Scientist: How does a binder cover exposed hydrophobic side chains when acidic and polar groups sit right beside them? That is the problem at this site on the small peptidoglycan-associated lipoprotein from Salipaludibacillus.

The target sequence, possibly one domain of the protein, is: MLGKLNRWVMVMSLISFFCILSSCSNTKNISDNYPFLNDTEDNAPVTLLFSNESDLAEEHIYYDALIDVQQSYPDKLSNVIVISQEEDELIDYYNIDTYPTLLILDDLHIKLRIEGPQGLANIYEEVEFILLNSLEKAS

The starting minibinder, of 68 residues, is: NNSLFQLKVRRAIVRGKELLKELKERGGSDDLISMIEEAIADLKENPDDEEVYLKLDDIIDYIAEILQ

Folding the sequences together gives this model.
Amino acid sequence: MLGKLNRWVMVMSLISFFCILSSCSNTKNISDNYPFLNDTEDNAPVTLLFSNESDLAEEHIYYDALIDVQQSYPDKLSNVIVISQEEDELIDYYNIDTYPTLLILDDLHIKLRIEGPQGLANIYEEVEFILLNSLEKAS
Amino acid sequence: NNSLFQLKVRRAIVRGKELLKELKERGGSDDLISMIEEAIADLKENPDDEEVYLKLDDIIDYIAEILQ
């Protein structure tokens, strides 16, 4: 009787544990498939550049601006992650319809969105403003 | 550092591909096309190599001057 009861208790405990795991399955988010969105060093903002390999025109201007920002503020700009046009889930999540698109994210929320062909000074100044003002406010 | 260098590598590859496209559209010399194609491929295969990066960067400057 005791051994039979212990076995049933163990079975019921395992079933309860699986039910708890199933309850968590409804909390999926975009970072489940894109872990780099959560894995930032020292809570630095995440910088994404959405690129279309079929239309690279003027994309180098974005790199010019980002290089200038990195040189001016070496500790403020996180690694830039280039997102292929084939990443349909991420593209749909952030509603990307123009290339290139630069996003700066804080905890998945868009702090900056720059879309399409832009001048170097405009990209630099918008990125600089976010890095200096958003990060300082958060600290 | 590695972050800044990787931005420069990406810029060089993108800029190189743009120049390659323009060379082909203008009927540029096969020698110039081959030179930039090989430099782009070399950097893609060796993205951490500064000498390979500087070679492509120099070729970009040279071809961009010709296309002005």
């Amino acid at each position: 009787m005791l051994g039979k009861l212990n076995r049933w208790v163990m079975v019921m405990s395992l079933i309860s544990f699986f039910c708890i795991l199933s309850s968590c399955s409804n909390t999926k988010n975009i970072s489940d498939n894109y872990p780099f969105l959560n894995d930032t060093e020292d809570n630095a903002p995440v910088t994404l550049l959405f690129s279309n390999e079929s239309d690279l025109a003027e994309e180098h201007i974005y790199y010019d601006a980002l290089i200038d920002v990195q040189q001016s503020y070496p500790d403020k700009l996180s690694n830039v992650i280039v997102i292929s046009q084939e990443e349909d889930e991420l593209i749909d999540y952030y509603n990307i319809d123009t290339y290139p698109t630069l996003l700066i994210l804080d905890d998945l929320h868009i702090k900056l969105r720059i879309e399409g062909p832009q001048g170097l000074a405009n990209i630099y100044e918008e990125v600089e403003f976010i890095l200096l003002n958003s990060l300082e406010k958060a600290s | 550092n590695n972050s800044l260098f990787q931005l420069k590598v990406r810029r060089a590859i993108v800029r190189g591909k743009e120049l390659l496209k323009e060379l082909k559209e203008r009927g540029g010399s096969d020698d110039l096309i081959s030179m930039i194609e090989e430099a782009i491929a070399d950097l893609k295969e060796n993205p951490d190599d500064e000498e390979v990066y500087l070679k492509l960067d120099d070729i970009i400057d040279y071809i961009a001057e010709i296309l002005q």

Colleague: Every structure and outcome here is computed, and none is measured. The binder's first helix lies across target residues L56, Y63, L66, I67, V80 and V82, with the target's E53, H60 and D64 offering polar partners.

Scientist: What does E18P do? The binder's E18 touches target L56 and hydrogen-bonds to H60 and the backbone of E58.

Colleague: It ranks better and becomes the current lead. P18 keeps only the L56 contact, while binder V14 gains target Y63. Losing hydrogen bonds hardly explains a gain, though removing a negative charge near an acidic stretch may contribute.

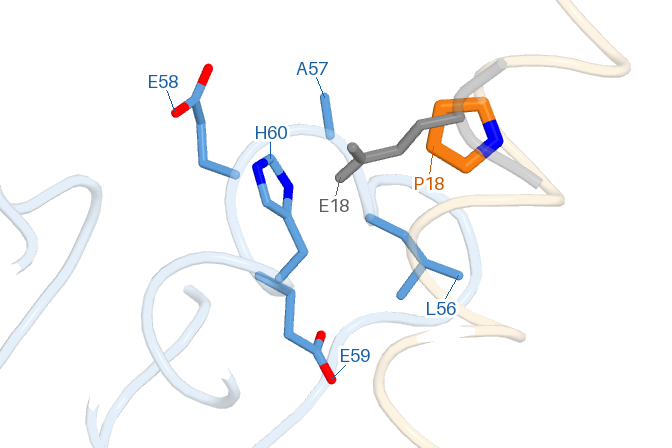
E18P beside target L56, E58 and H60, with the old side chain gray, the new one orange and target residues blue. Here and below, any dashes link polar atoms that lie close in one sampled model; the discussion ignores those that don't recur across predictions.

Scientist: And L7A+R10A+R11F? On the target, L7 touches Y63, L66, I67 and V80. R10 meets V82 and hydrogen-bonds to Y63, and R11 lies against Y63 and I67 while forming a salt bridge with D64.

Colleague: Predicted binding is much weaker, and no reliable complex emerges. The alanines probably strip away packing and phenylalanine cannot pair with D64, but their shares are inseparable here.

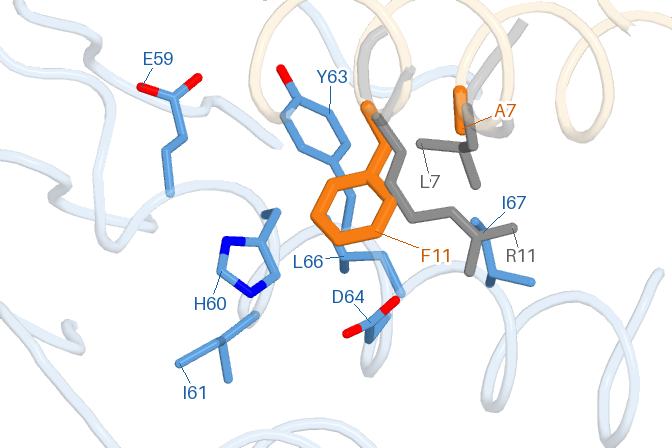
R11F and L7A overlaid on the earlier pose, near target Y63, D64, L66 and I67.

Scientist: What about R11Y alone, replacing the arginine that contacts target Y63, D64 and I67?

Colleague: It ranks far worse, with the binder's placement uncertain. Arginine offers a hydrocarbon stem for packing and a positive tip for D64, a combination that a neutral, rigid ring apparently cannot replace.

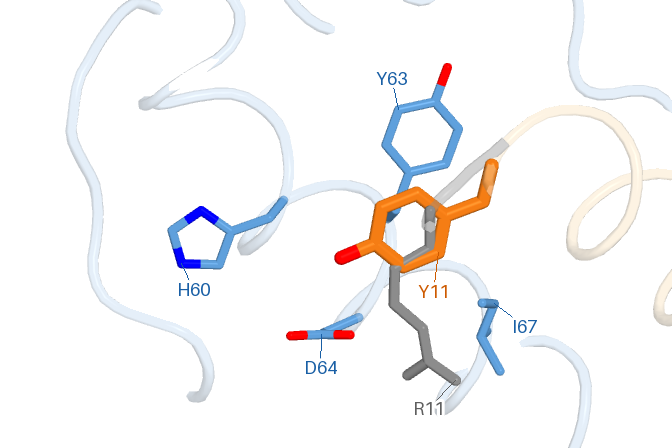
R11Y with target H60, Y63, D64 and I67.

Scientist: How does R10I+R11Q+K17G fare? Both arginines touch target Y63, while K17 pairs with target E53 and rests on L56.

Colleague: It is computed to be highly unfavorable, without a dependable binding geometry. Giving up both salt bridges is a likely cause, and glycine may also loosen the helix.

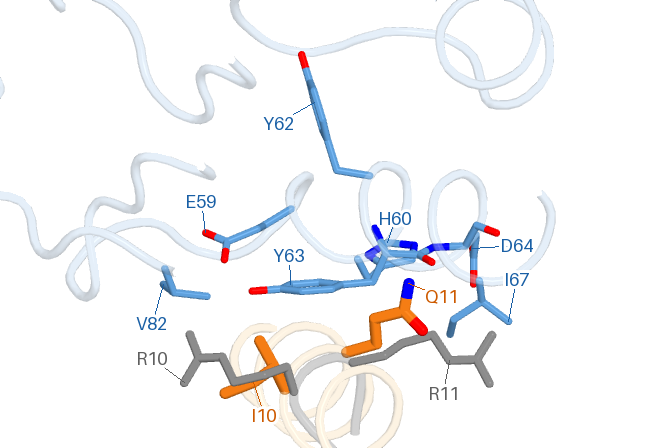
R10I and R11Q overlaid on the earlier pose, near target Y63, D64 and V82.

Scientist: Binder V14 sits among target L56, E59, H60 and Y63. What happens with V14Y?

Colleague: That edit is expected to hurt badly. The mutant cannot be placed with confidence, and I infer that a space suited to valine has too little room for tyrosine.

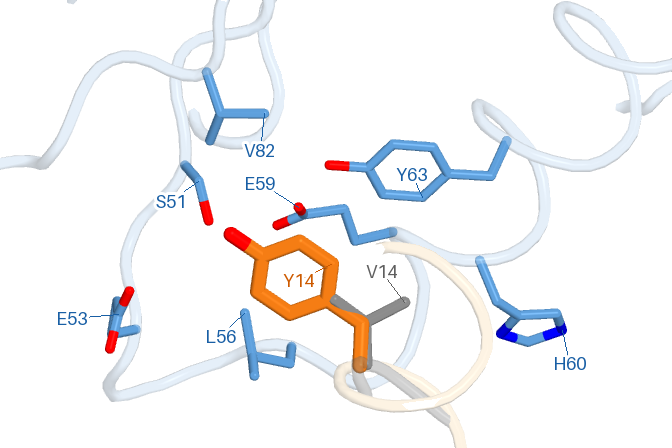
V14Y overlaid on the earlier pose, among target L56, E59, H60 and Y63.

Scientist: Consider K8R+R11M+P18L. K8 touches target I67, R11 spans target Y63, D64 and I67, and P18 meets target L56.

Colleague: By the score, it is far inferior. All three new side chains keep their packing partners, but the D64 salt bridge disappears, and binder L4 and V14 lose target Q71 and E59, respectively. This suggests packing alone is insufficient at position 11, although the other edits may contribute.

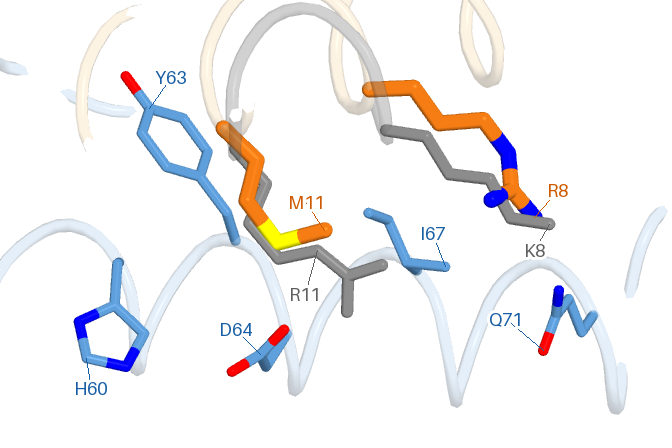
R11M and K8R with target Y63, D64 and I67.

Scientist: What of L7N, at the leucine surrounded by target Y63, L66, I67 and V80?

Colleague: Predicted binding becomes far weaker, and the docking is unresolved. Asparagine is close to leucine in size, but its amide probably pays to shed water in a patch with few hydrogen-bond partners.

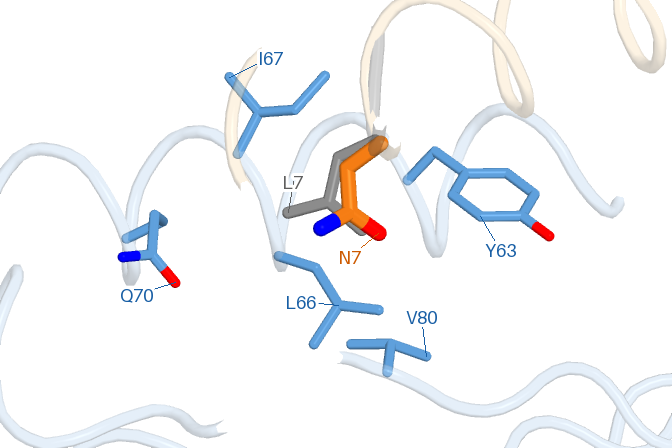
L7N overlaid on the earlier pose, facing target Y63, L66, I67 and V80.

Scientist: And L4N+R11N+V14F? L4 contacts target I67, Q70 and Q71, R11 pairs with target D64, and V14 lies by target L56 and H60.

Colleague: This mutant ranks much worse and gives no trustworthy contacts. Reduced hydrophobic cover, a missing charge and crowding at position 14 could each play a part.

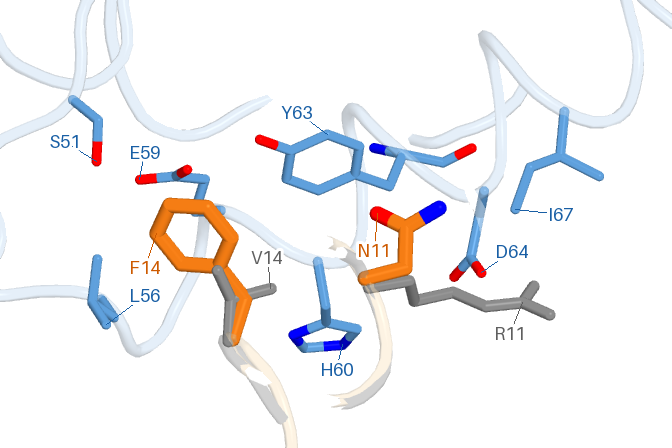
V14F and R11N overlaid on the earlier pose, near target L56, H60, Y63 and D64.

Scientist: How about V14L, at the valine touching target L56, E59, H60 and Y63?

Colleague: It is computed to be strongly unfavorable, leaving the bound arrangement in doubt. Leucine adds just one carbon and branches farther from the backbone, so this spot seems to select for shape as well as hydrophobicity.

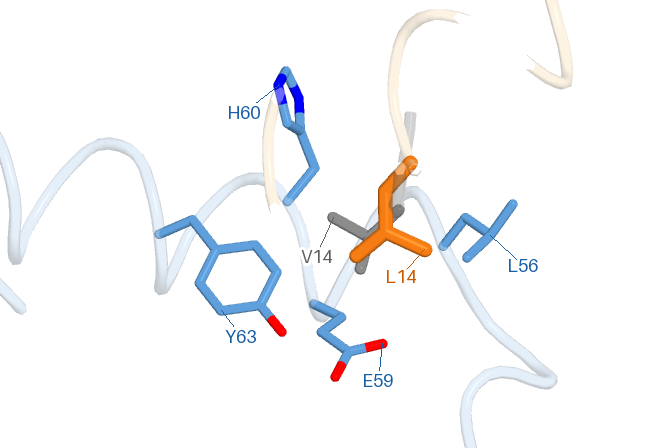
V14L with target L56, E59, H60 and Y63.

Scientist: Take L4I+L7R+R11Q. All three original residues touch target I67, and R11 also pairs with target D64.

Colleague: Together they are expected to hurt greatly, and no convincing complex forms in the prediction. Arginine at 7 would push a charge into the hydrophobic patch, while glutamine removes one from beside D64. Where a charge sits probably matters more than the total.

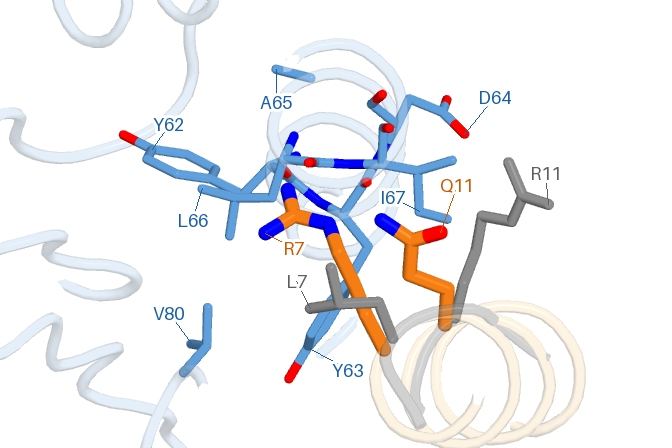
L7R and R11Q overlaid on the earlier pose, near target Y63, D64, L66 and I67.

Scientist: What comes of S3T+K8Q+R11H? S3 only grazes target Q70 and N79, K8 meets target I67, and R11 contacts target Y63, D64 and I67.

Colleague: It ranks worse. T3 settles against target Q70 and S78, hydrogen-bonding to the S78 backbone, while Q8 scarcely reaches I67. H11 touches target H60, Y63 and I67 but makes no salt bridge. The added contacts seem insufficient to repay the losses.

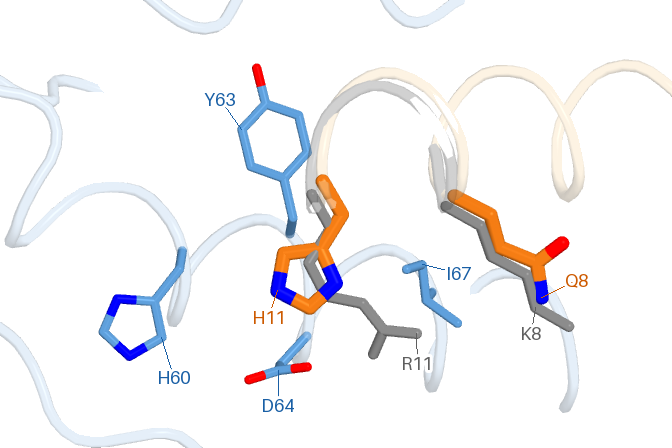
R11H and K8Q with target H60, Y63, D64 and I67.

Scientist: And S3Y+L7R+V14A? S3 skims target Q70 and N79, L7 covers the target's L66 patch, and V14 sits by target L56 and H60.

Colleague: Predicted binding is much weaker, with no settled placement. Burying a charge at 7 is again a plausible cause, and alanine may underfill position 14, but no edit is isolated.

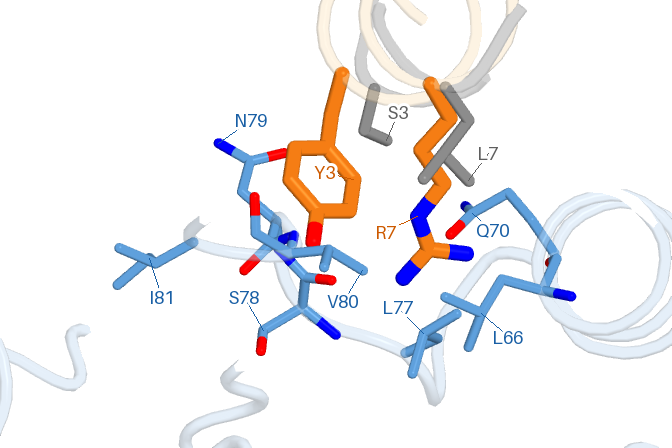
L7R and S3Y overlaid on the earlier pose, near target L66, Q70, N79 and V80.

Scientist: What about L7M+R10L+R11W? The original residues all contact target Y63, with R11 also reaching target D64.

Colleague: The mutant is far inferior by the score, and its contacts cannot be read reliably. Tryptophan may share tyrosine's problem at 11, so this says little about M7 or L10 individually.

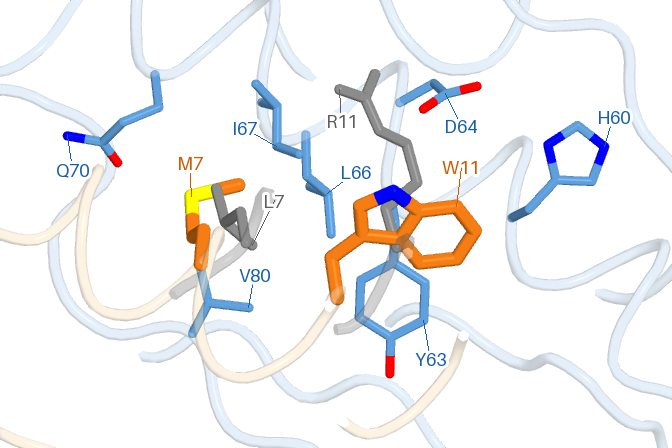
L7M and R11W with target Y63, D64, L66 and I67.

Scientist: How does R10L+R11H+V14I compare? Besides target Y63, the old side chains touch target V82, D64 and L56, respectively.

Colleague: It ranks far worse than the current lead and lacks a credible docked structure. Histidine is shorter than arginine and mostly neutral, and isoleucine may crowd position 14 despite branching like valine.

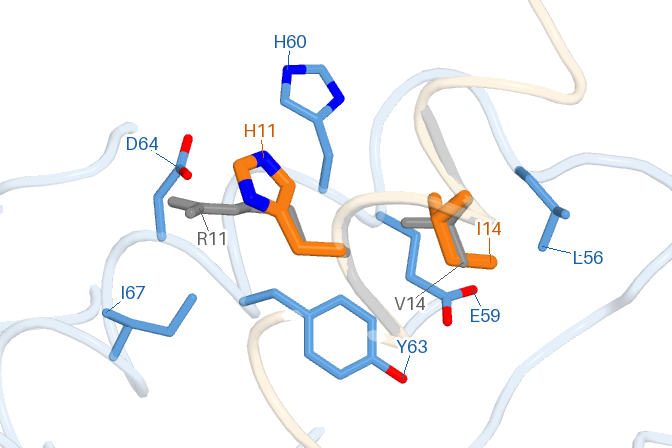
R11H and V14I overlaid on the earlier pose, near target L56, H60, Y63 and D64.

Scientist: And S3V+R10K+P18M? S3 brushes target Q70 and N79, R10 touches target V82 and hydrogen-bonds to Y63, and P18 rests on target L56.

Colleague: Predicted binding is stronger, making this the current lead. V3 packs against target Q70, S78 and N79, K10 retains Y63 and V82 without the hydrogen bond, and M18 covers target L56 and A57. Binder R11 now touches target H60, R15 hydrogen-bonds to it, and K17 adds packing with E53, although L7 loses Y63 and K8 eases off I67. Fuller cover at both ends of the interface may explain the gain, but the credit belongs to the set.

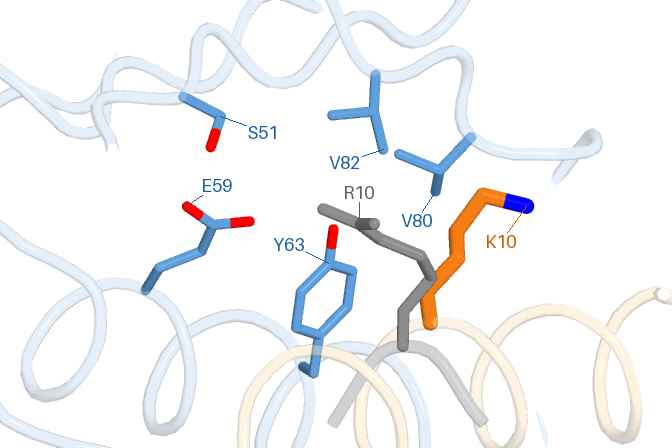
R10K with target Y63, V80 and V82.

Scientist: From there, what does L4D+K10Y+V14F do? L4 meets target I67, Q70 and Q71, K10 meets target Y63 and V82, and V14 meets target L56, E59, H60 and Y63.

Colleague: It is computed to be very unfavorable. D4 hardly reaches the leucine's partners, Y10 keeps those of lysine, and F14 loses H60. Binder M18 gains target E53, but V3, L7 and K17 lose target N79, Q70 and L56, respectively. Such scattered losses suggest the helix sits less snugly.

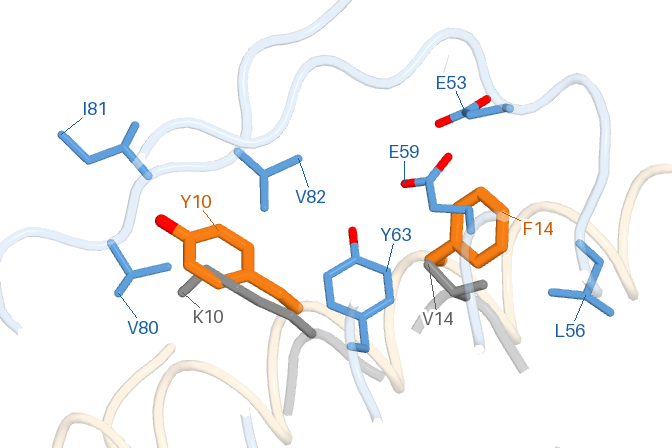
V14F and K10Y with target L56, E59, Y63 and V82.

Scientist: What about Q6H+K17P+M18Y? Q6 lightly touches target N79, K17 pairs with target E53 and contacts L56, and M18 covers target L56 and A57.

Colleague: These edits are expected to hurt considerably. H6 and P17 make no lasting target contact, Y18 keeps only A57, and binder V3 and L7 lose target N79 and Q70, respectively. Proline removes the salt bridge and may distort the helix here, even though it is accepted at 18.

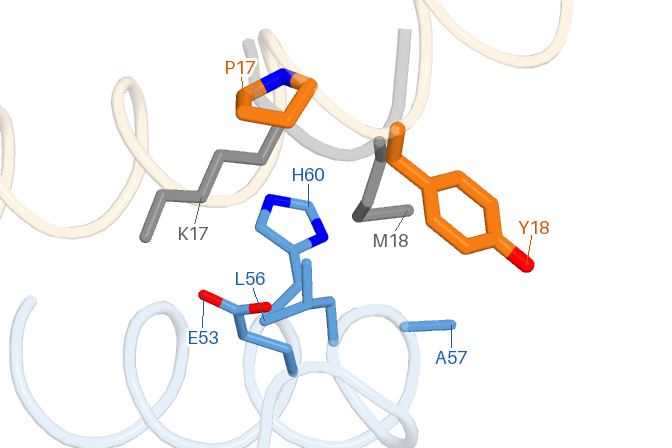
M18Y and K17P with target E53, L56 and A57.

Scientist: And K8L+R15E+D57I? K8 just grazes target I67, R15 touches and hydrogen-bonds to target H60, and the binder's D57, in its third helix, has no steady target partner.

Colleague: This mutant ranks better and becomes the current lead. L8 packs against I67, E15 keeps both interactions with H60, and binder I57 still has no steady partner. Binder L7 regains target Y63 while L4 loses I67. Leucine plausibly suits I67 better than lysine does, but the edits are not separated, and contacts explain no effect of D57I.

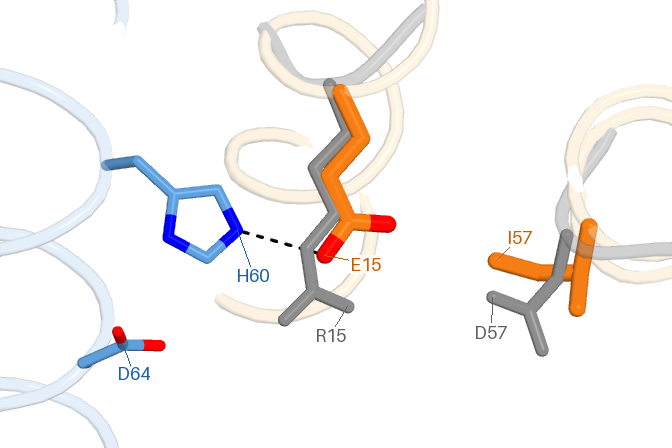
R15E and D57I, with target H60 and D64.

Scientist: Which design is best overall?

Colleague: That one, which ranks far better than the start and has a confidently predicted interface. It carries S3V+K8L+R10K+R15E+E18M+D57I, with methionine having replaced the interim proline at 18.

Its sequence is: NNVLFQLLVKRAIVEGKMLLKELKERGGSDDLISMIEEAIADLKENPDDEEVYLKLIDIIDYIAEILQ

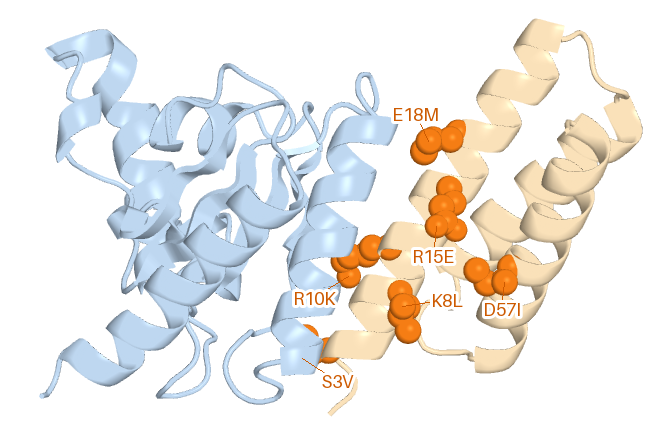
The whole final complex, with the target pale blue, the binder pale orange and side chains that differ from the start as orange spheres.

Scientist: So what does this target want from a binder?

Colleague: The predictions favor a helix built around binder L7, R11 and V14, each supported by single edits. That means leucine for the target's Y63, L66, I67 and V80 patch, arginine to cross Y63 and I67 and pair with D64, and compact valine between L56, E59, H60 and Y63.

With less certainty, since the evidence comes mostly from combined edits, they favor hydrophobic side chains at binder positions 3, 4, 8 and 18, lysine or arginine at 10, a hydrogen-bond partner for target H60 at 15, and lysine at 17 for target E53. They argue against polar or charged residues at 7, neutral replacements at 11 and anything larger than valine at 14.